The surface that this nanobody covers on its target, a bacterial DNA repair protein from Pseudomonadota, has two main parts. One is a set of strands and loops carrying charged side chains, exposed backbone and a tyrosine. The other is a helix with a partly hydrophobic face. The binder's CDR1 and CDR2 loops meet the first, CDR3 spans both, and framework residues lie against the end of the helix and nearby loops. All structures and binding outcomes described here are computed, not measured.

Target sequence: MNTMTVDDFHATIEFDPELDMFRGEILGLNGGADFYGKNPKELRTELKRSLQTFLDVCKEKGIEPRRHIA

Starting binder: QVQLVESGGGLVQPGGSLRLSCAASGFTDRRYWFNWYRQVPGQGLEWVTSISRFNSIDYADSVKGRFTVSRDNPKSTVSLQMNSLKPEDTGVYYCMAELTLGGPEVHWGQGTQVTVSS

Computed backbone of the complex, before any changes:
């Protein structure tokens, strides 16, 4: 399992053969955020963009962004 | 031109069931990540469930075992089956779609009211 981390957010990375790209999925969110890239540099850039979009939406809507473990 | 329209809300007694639908238009939903959120009175939105484009599903603990999300990509619809409803489930339910390929996009529906009361 391939993982990537930005600002304490973890994502899993898998190859998507239908799109011939890598897909990342950010874990532990009260919502969903994924991203796509062809190489590690592009993946990190797109992870940051997707995460920032999700966090901005959470701030706007009053959503707690991270899942809490009971 | 992307639009989401929720339907299926209403008034139901505790222990009852409702099925919400979210109809998507103006895009293919096979690439969208769909979410359901609900508006808690006097607070922000609470996450309910998510379903990815690969049908990976997750639920908030408060609804796990009672709610089931599904999607029908050919019909561009997402459904939320809500069983064993409680007064605490009362709120406005919003469907949200997220697409990241080609740049991040987030789209919201108008909401549908669910009221659970005797």
């Amino acid at each position: 399992m391939n993982t990537m981390t930005v600002d304490d957010f973890h994502a899993t990375i898998e190859f998507d053969p239908e799109l011939d790209m890598f897909r990342g999925e950010i874990l532990g969110l009260n919502g969903g955020a994924d991203f796509y890239g062809k190489n590690p540099k592009e993946l990190r850039t797109e992870l940051k963009r997707s995460l920032q979009t999700f966090l901005d939406v959470c701030k706007e809507k009053g959503i707690e962004p991270r899942r809490h473990i009971a | 031109q992307v639009q989401l329209v929720e339907s299926g809300g209403g008034l139901v007694q505790p222990g009852g069931s409702l099925r919400l639908s979210c109809a998507a238009s103006g895009f293919t939903d096979r690439r969208y990540w769909f979410n359901w959120y609900r508006q808690v009175p006097g607070q922000g939105l609470e996450w309910v469930t998510s379903i990815s484009r690969f049908n990976s599903i997750d639920y908030a603990d408060s609804v796990k075992g009672r709610f089931t999300v599904s999607r029908d990509n050919p019909k561009s619809t997402v459904s939320l089956q809500m069983n064993s409803l409680k007064p605490e489930d009362t709120g406005v339910y919003y469907c949200m779609a997220e697409l990241t390929l080609g740049g991040p996009e987030v789209h919201w529906g108008q909401g549908t009211q669910v009221t659970v009361s005797s």

Residues are numbered sequentially along each chain, not by an antibody scheme. Each variant is built on and compared with the template, the best design so far.

## Variant 1

With R53→E/D58→E, binding is expected to stay level with the starting template. In CDR2, R53 gives up a salt bridge to target D16 and a hydrogen bond to target Y36, while E58 keeps the bridge to target R67. Binder R31 now pairs with target D16 and E18, which may compensate. The template is unchanged.

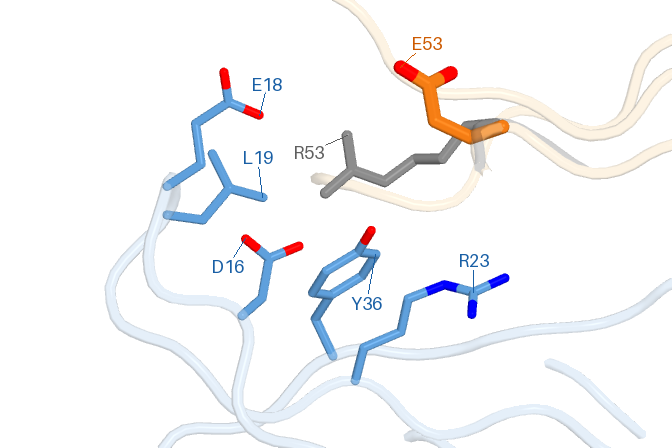
R53→E near target D16, R23 and Y36, with the old side chain gray, the new one orange and target residues blue. In every panel, a dashed line is a polar contact in that particular model; a bond that most other predictions lack is treated as absent in the text.

## Variant 2

N35→D/S50→W/L101→K appears highly detrimental to predicted binding and is discarded. In the template, N35 hydrogen-bonds to the backbone of target G32, binder S50 grazes target G31 and G32, and L101 rests on target L19, M21 and Y36. The variant cannot be placed reliably, so its contacts are unknown. Added charge at uncharged sites or crowding by tryptophan could each be responsible.

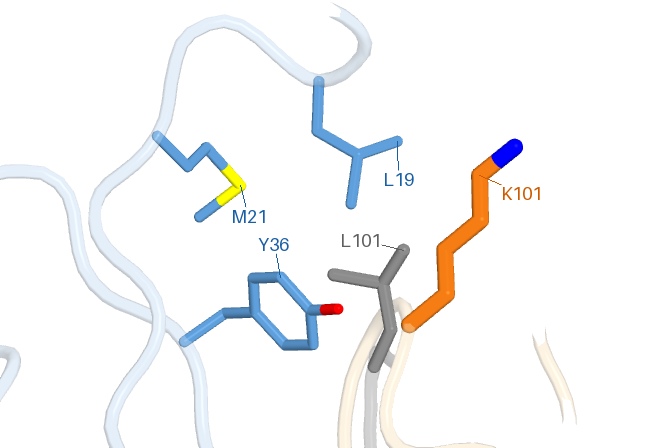
L101→K beside target L19, M21 and Y36.

## Variant 3

T100→H/L101→T/P104→T, all in CDR3, is predicted to be a setback. H100 retains the hydrogen bond to the backbone of target D34, and T104 still meets target T53. T101, however, loses the leucine's hold on target L19, M21 and Y36, suggesting that threonine is too short and polar for this patch. The template stays.

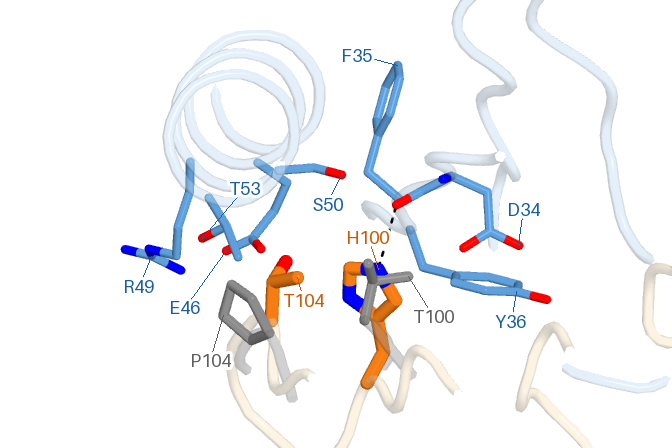
T100→H and P104→T near target D34, Y36 and T53.

## Variant 4

The binder with R30→E/L101→H/G103→V is predicted to bind about as avidly as the template, which is retained. E30 loses the arginine's salt bridge to target E18, H101 keeps only Y36 of its target patch, and V103 finds no lasting partner. New hydrogen bonds from binder S50 and S56, to the target's G31 backbone and E25 respectively, may offset these losses.

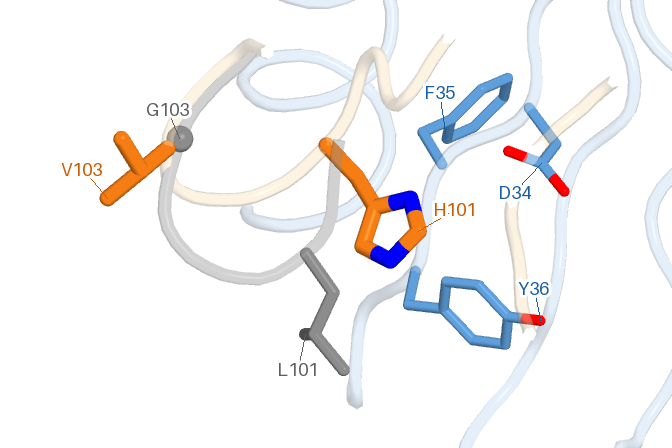
L101→H and G103→V near target D34, F35 and Y36, with the old binder laid onto the new pose.

## Variant 5

If R53→N/D58→N/T100→I is introduced, the target is expected to find the binder an essentially unchanged partner. N53 lets go of target D16 and Y36, and N58 holds target R67 by a hydrogen bond instead of a salt bridge. I100, lacking a hydroxyl, loses the hydrogen bonds to target D34 but lies against it and Y36. Gains elsewhere, including a bond from binder W33 to target D34, may restore the balance. These swaps are not kept.

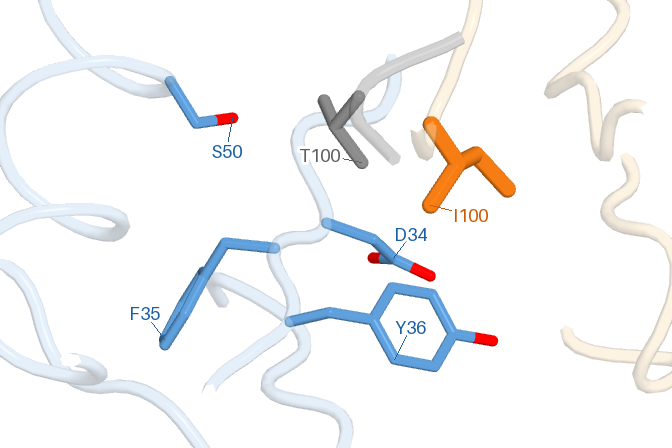
T100→I near target D34 and Y36.

## Variant 6

With E98→M/T100→S, binding is expected to increase relative to the template. In CDR3, E98 only brushes the target, whereas M98 settles against T53 and F54 of the target helix. S100 keeps the threonine's hydrogen bonds to target D34 with less packing. Replacing a poorly paired charge with a flexible hydrophobic chain is a plausible source of the gain, though neither swap is tested alone. This variant becomes the template.

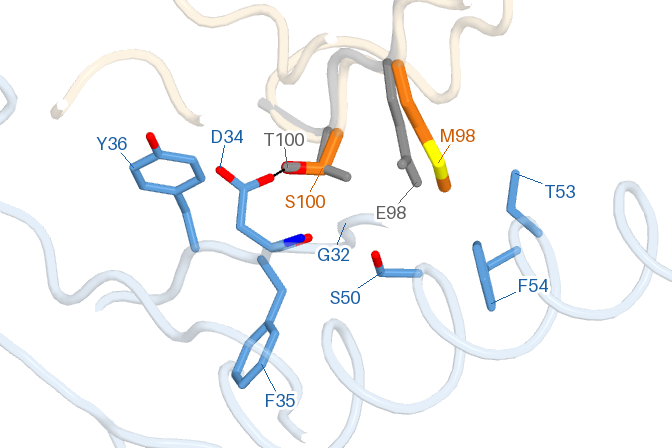
E98→M and T100→S near target D34, T53 and F54.

## Variant 7

W33→R/E105→V appears inconsequential for predicted binding. In CDR1, W33 lies across target E25, G32, A33 and D34. Arginine forms salt bridges to the two acids but approaches the positive target R23, and binder N35 and S100 each lose a hydrogen bond, so the effects may cancel. Position 105 makes no stable contact in either form. The template stands.

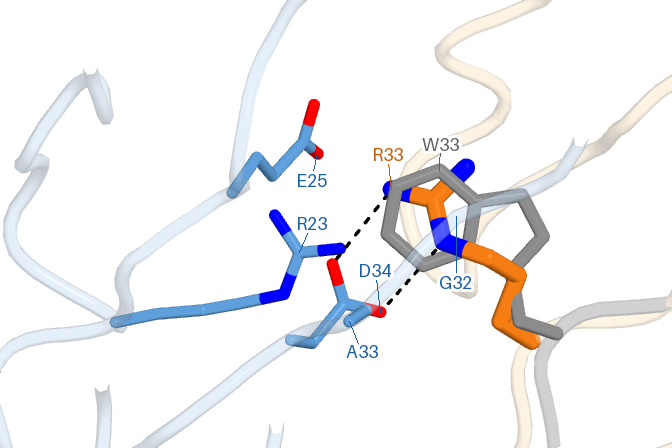
W33→R among target R23, E25, G32 and D34.

## Variant 8

S50→E/D58→S/M96→G is predicted to be a large setback and is dropped. Binder position 50 trades its hydrogen bond with the target G31 backbone for a salt bridge to target R67, which position 58 surrenders. Position 96 has no stable target contact before or after, yet binder M98 slips off target T53 and F54. Glycine may loosen the base of CDR3, although the CDR2 swaps could also contribute.

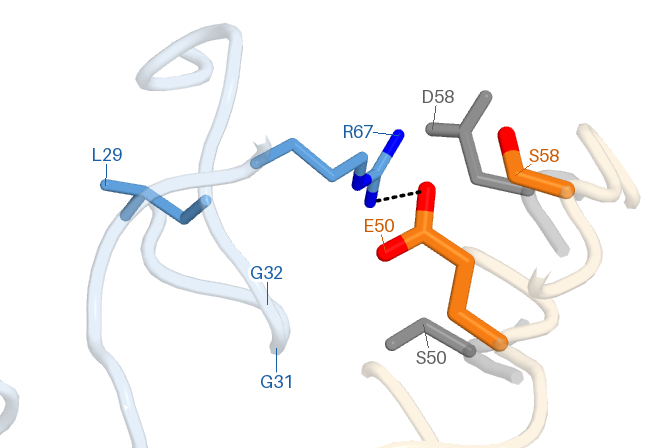
S50→E and D58→S near target G31 and R67.

## Variant 9

The binder with F54→Y/S56→N is expected to bind about as avidly as the template. In CDR2, Y54 keeps its ring against target R23 and adds a hydrogen bond to target D16, while N56 adds one to target E25. Such bonds may gain little because they replace bonds to water. Neither swap is carried forward.

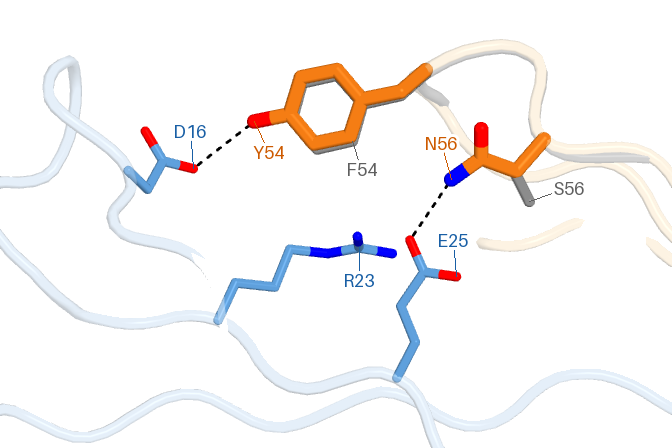
F54→Y and S56→N near target D16, R23 and E25.

## Variant 10

If N35→H/L101→Y is engineered in, the binder is predicted to be much the same partner, and the template stays. H35 replaces a hydrogen bond to the target G32 backbone with packing against G31 and G32. Y101 covers target L19 and Y36, as leucine does here, and also reaches M21. That patch seems to accept a large ring, with no net gain in this pairing.

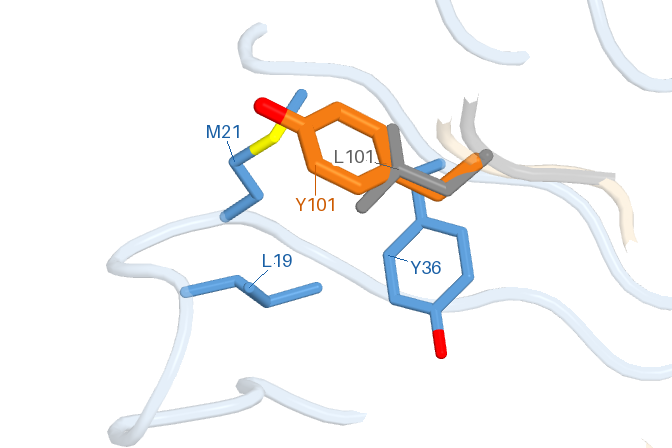
L101→Y beside target L19, M21 and Y36.

## Variant 11

With S50→N/S52→V, binding is expected to stay level. Binder N50 reproduces the serine's hydrogen bond to the target G31 backbone, and V52, like serine, only skims target R23 and E25. Valine offers these charged neighbours nothing to pair with. The template is unchanged.

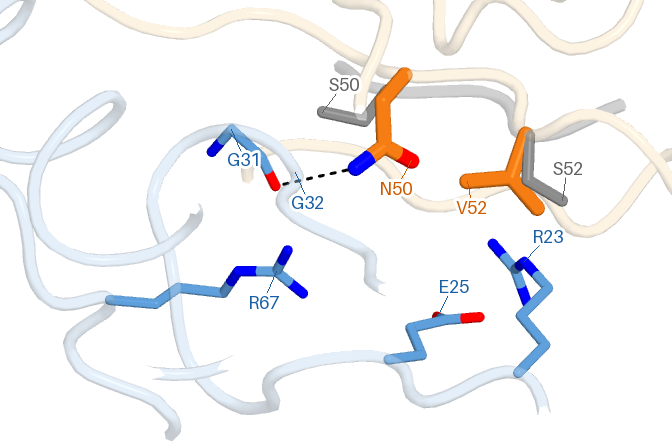
S50→N and S52→V near target R23, E25 and G31.

## Variant 12

R31→T/W33→R/S52→D appears beneficial to predicted binding. Position 31 shifts its contact from target L19 to Y36, and R33 again bridges target E25 and D34. D52 turns a glancing contact into a salt bridge with target R23, despite lying near the acidic target E25.

W33→R brings no net gain in variant 7, so its companions seem to matter. D52 may offset the positive target charge beside R33, completing a network of opposite charges, but T31 may also contribute. All three swaps enter the template.

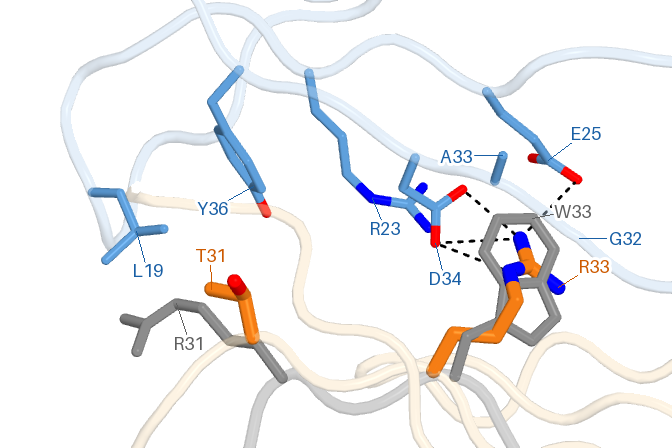
W33→R and R31→T near target R23, E25, D34 and Y36.

## Variant 13

G103→S/P104→A is predicted to be a wash and is not kept. Position 103 remains at the fringe of target R49. P104 leans on target R49, S50 and T53, while the smaller alanine reaches only T53, suggesting that the proline's extra contacts are worth little.

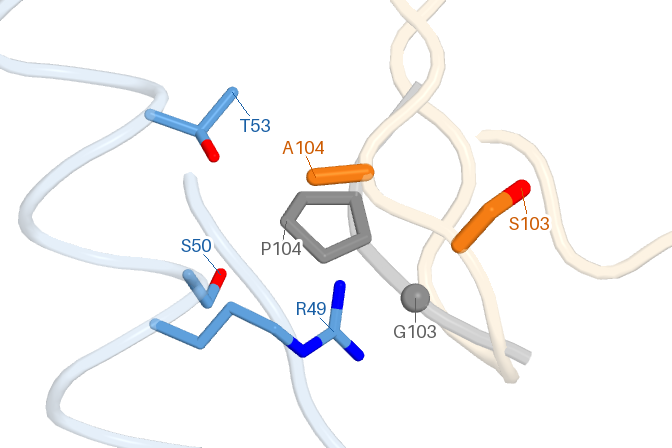
G103→S and P104→A beside target R49, S50 and T53.

## Variant 14

The binder with F54→M/V106→F is expected to bind less avidly than the template. M54 still rests on target R23, though without an aromatic ring. F106 spreads from target V57 onto target T53 and F54, while binder M98 loses its contacts with the helix. The larger side chain seems to compete for surface that its neighbour already covers. The template stays.

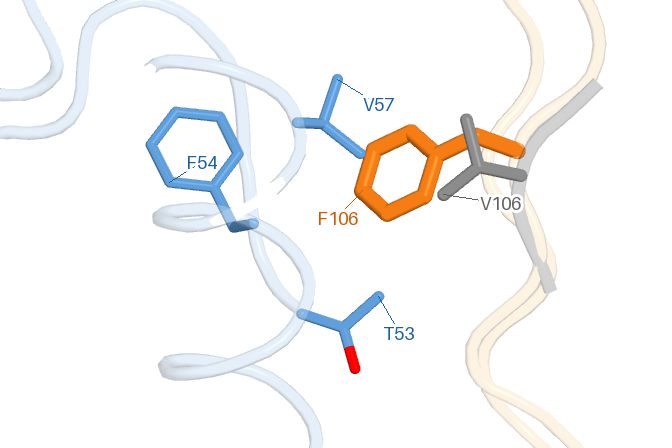
V106→F beside target T53, F54 and V57.

## Variant 15

If N35→D/R53→L is introduced, the target is predicted to find the binder a looser partner. L53 touches target Y36 but cannot keep the arginine's salt bridges to target D16 and E18. D35 loosens the contact with target G31 and puts a charge beside uncharged backbone. Binder R33 also loses its bridge to target E25, and M98 leaves target F54, so the cost may be distributed. Both swaps are discarded.

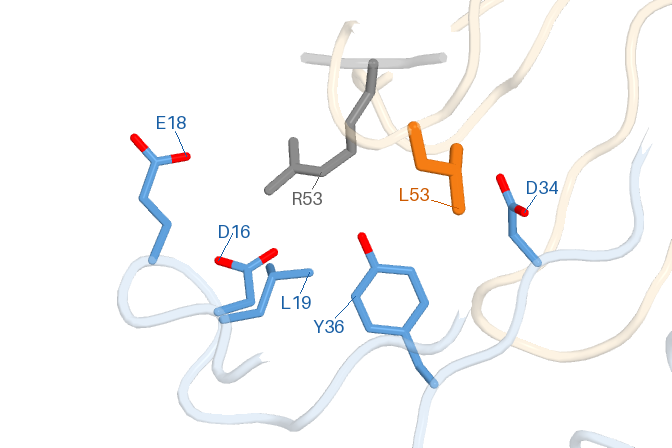
R53→L near target D16, E18 and Y36.

## Variant 16

With L99→S/G103→P, binding is expected to increase, and this variant becomes the template. The contacts do not explain why. L99 has no stable partner, S99 merely grazes target D34, and P103 is as marginal to target R49 as glycine. Proline may stiffen CDR3 in a useful shape, but the two swaps are not separated.

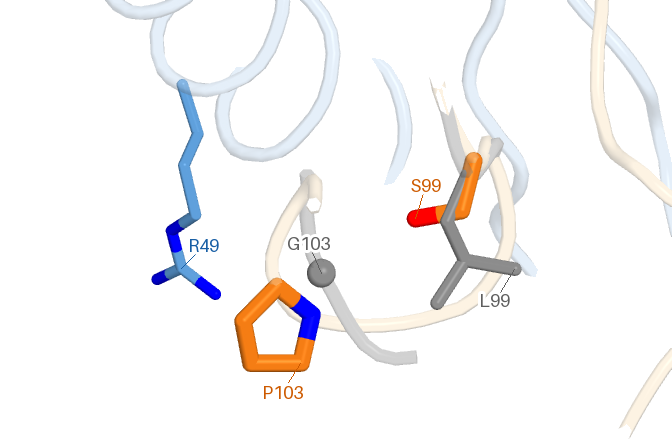
L99→S and G103→P, shown with target R49.

## Variant 17

R33→I/R53→N appears detrimental to predicted binding. I33 lies against target G32, A33 and D34 but forfeits the bridges to target E25 and D34. N53 loses target D16, E18 and Y36 altogether. Since R53→N is tolerated in variant 5, the cost may come from position 33, or from greater reliance on R53 now that binder R31 cannot stand in. The template is retained.

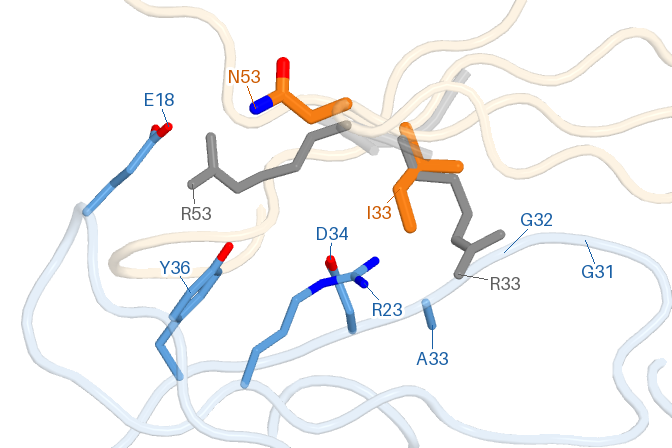
R33→I and R53→N near target E18, G32, D34 and Y36.

## Variant 18

S99→D/S100→T is predicted to be a setback and is not adopted. D99 loses the serine's slight contact with target D34, possibly through repulsion between the acids. T100 exchanges packing against target D34 and Y36 for hydrogen bonds to the D34 backbone and target S50. Either swap could be responsible, and the added bonds evidently do not cover the cost.

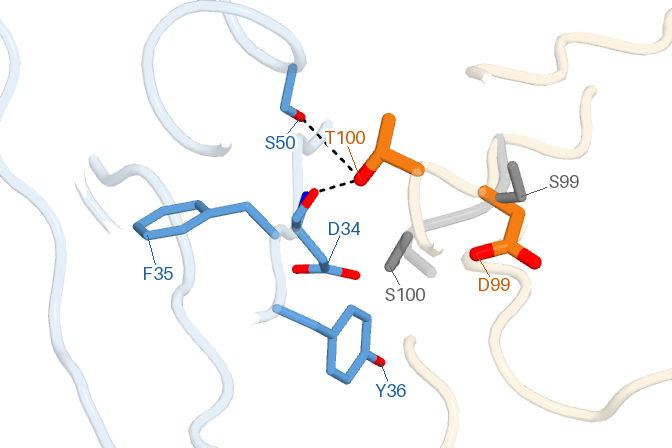
S99→D and S100→T near target D34, Y36 and S50.

## The resulting design

The best design is variant 16, which carries R31→T/W33→R/S52→D/E98→M/L99→S/T100→S/G103→P. It is predicted to bind far better than the starting binder, and its interface is modelled with confidence.

Final binder: QVQLVESGGGLVQPGGSLRLSCAASGFTDRTYRFNWYRQVPGQGLEWVTSIDRFNSIDYADSVKGRFTVSRDNPKSTVSLQMNSLKPEDTGVYYCMAMSSLGPPEVHWGQGTQVTVSS

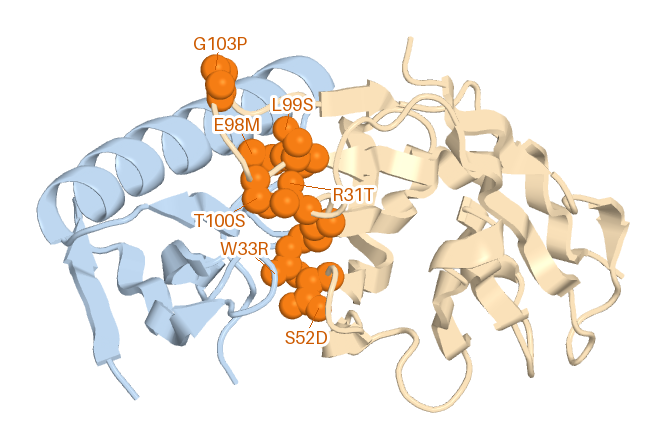
The final complex, with the target pale blue, the binder pale orange and side chains that differ from the start as orange spheres.

Over the target's strands and loops, the predictions favor complementary charges placed together: binder R33 against target E25 and D34, D52 against target R23, and R53 against target D16 and E18. Around target Y36, they favor leucine or a ring at binder position 101, accompanied in the best design by small polar residues at 31 and 100.

On the helix, they favor a flexible hydrophobic residue at binder position 98 against target T53 and F54, a compact V106 against target V57, and the S99/P103 pair within CDR3. Binder framework residues Y37, L45, W47 and W108 complete the interface, though no variant tests them.

The swaps to avoid are known only from combinations. Lower predicted binding accompanies aspartate at binder position 35 or 99, lysine or threonine at 101, tryptophan or glutamate at 50, glycine at 96, and phenylalanine at 106. It also accompanies every variant that pulls M98 off target F54 or breaks the bridge from R33 to target E25, so the predictions favor preserving both contacts.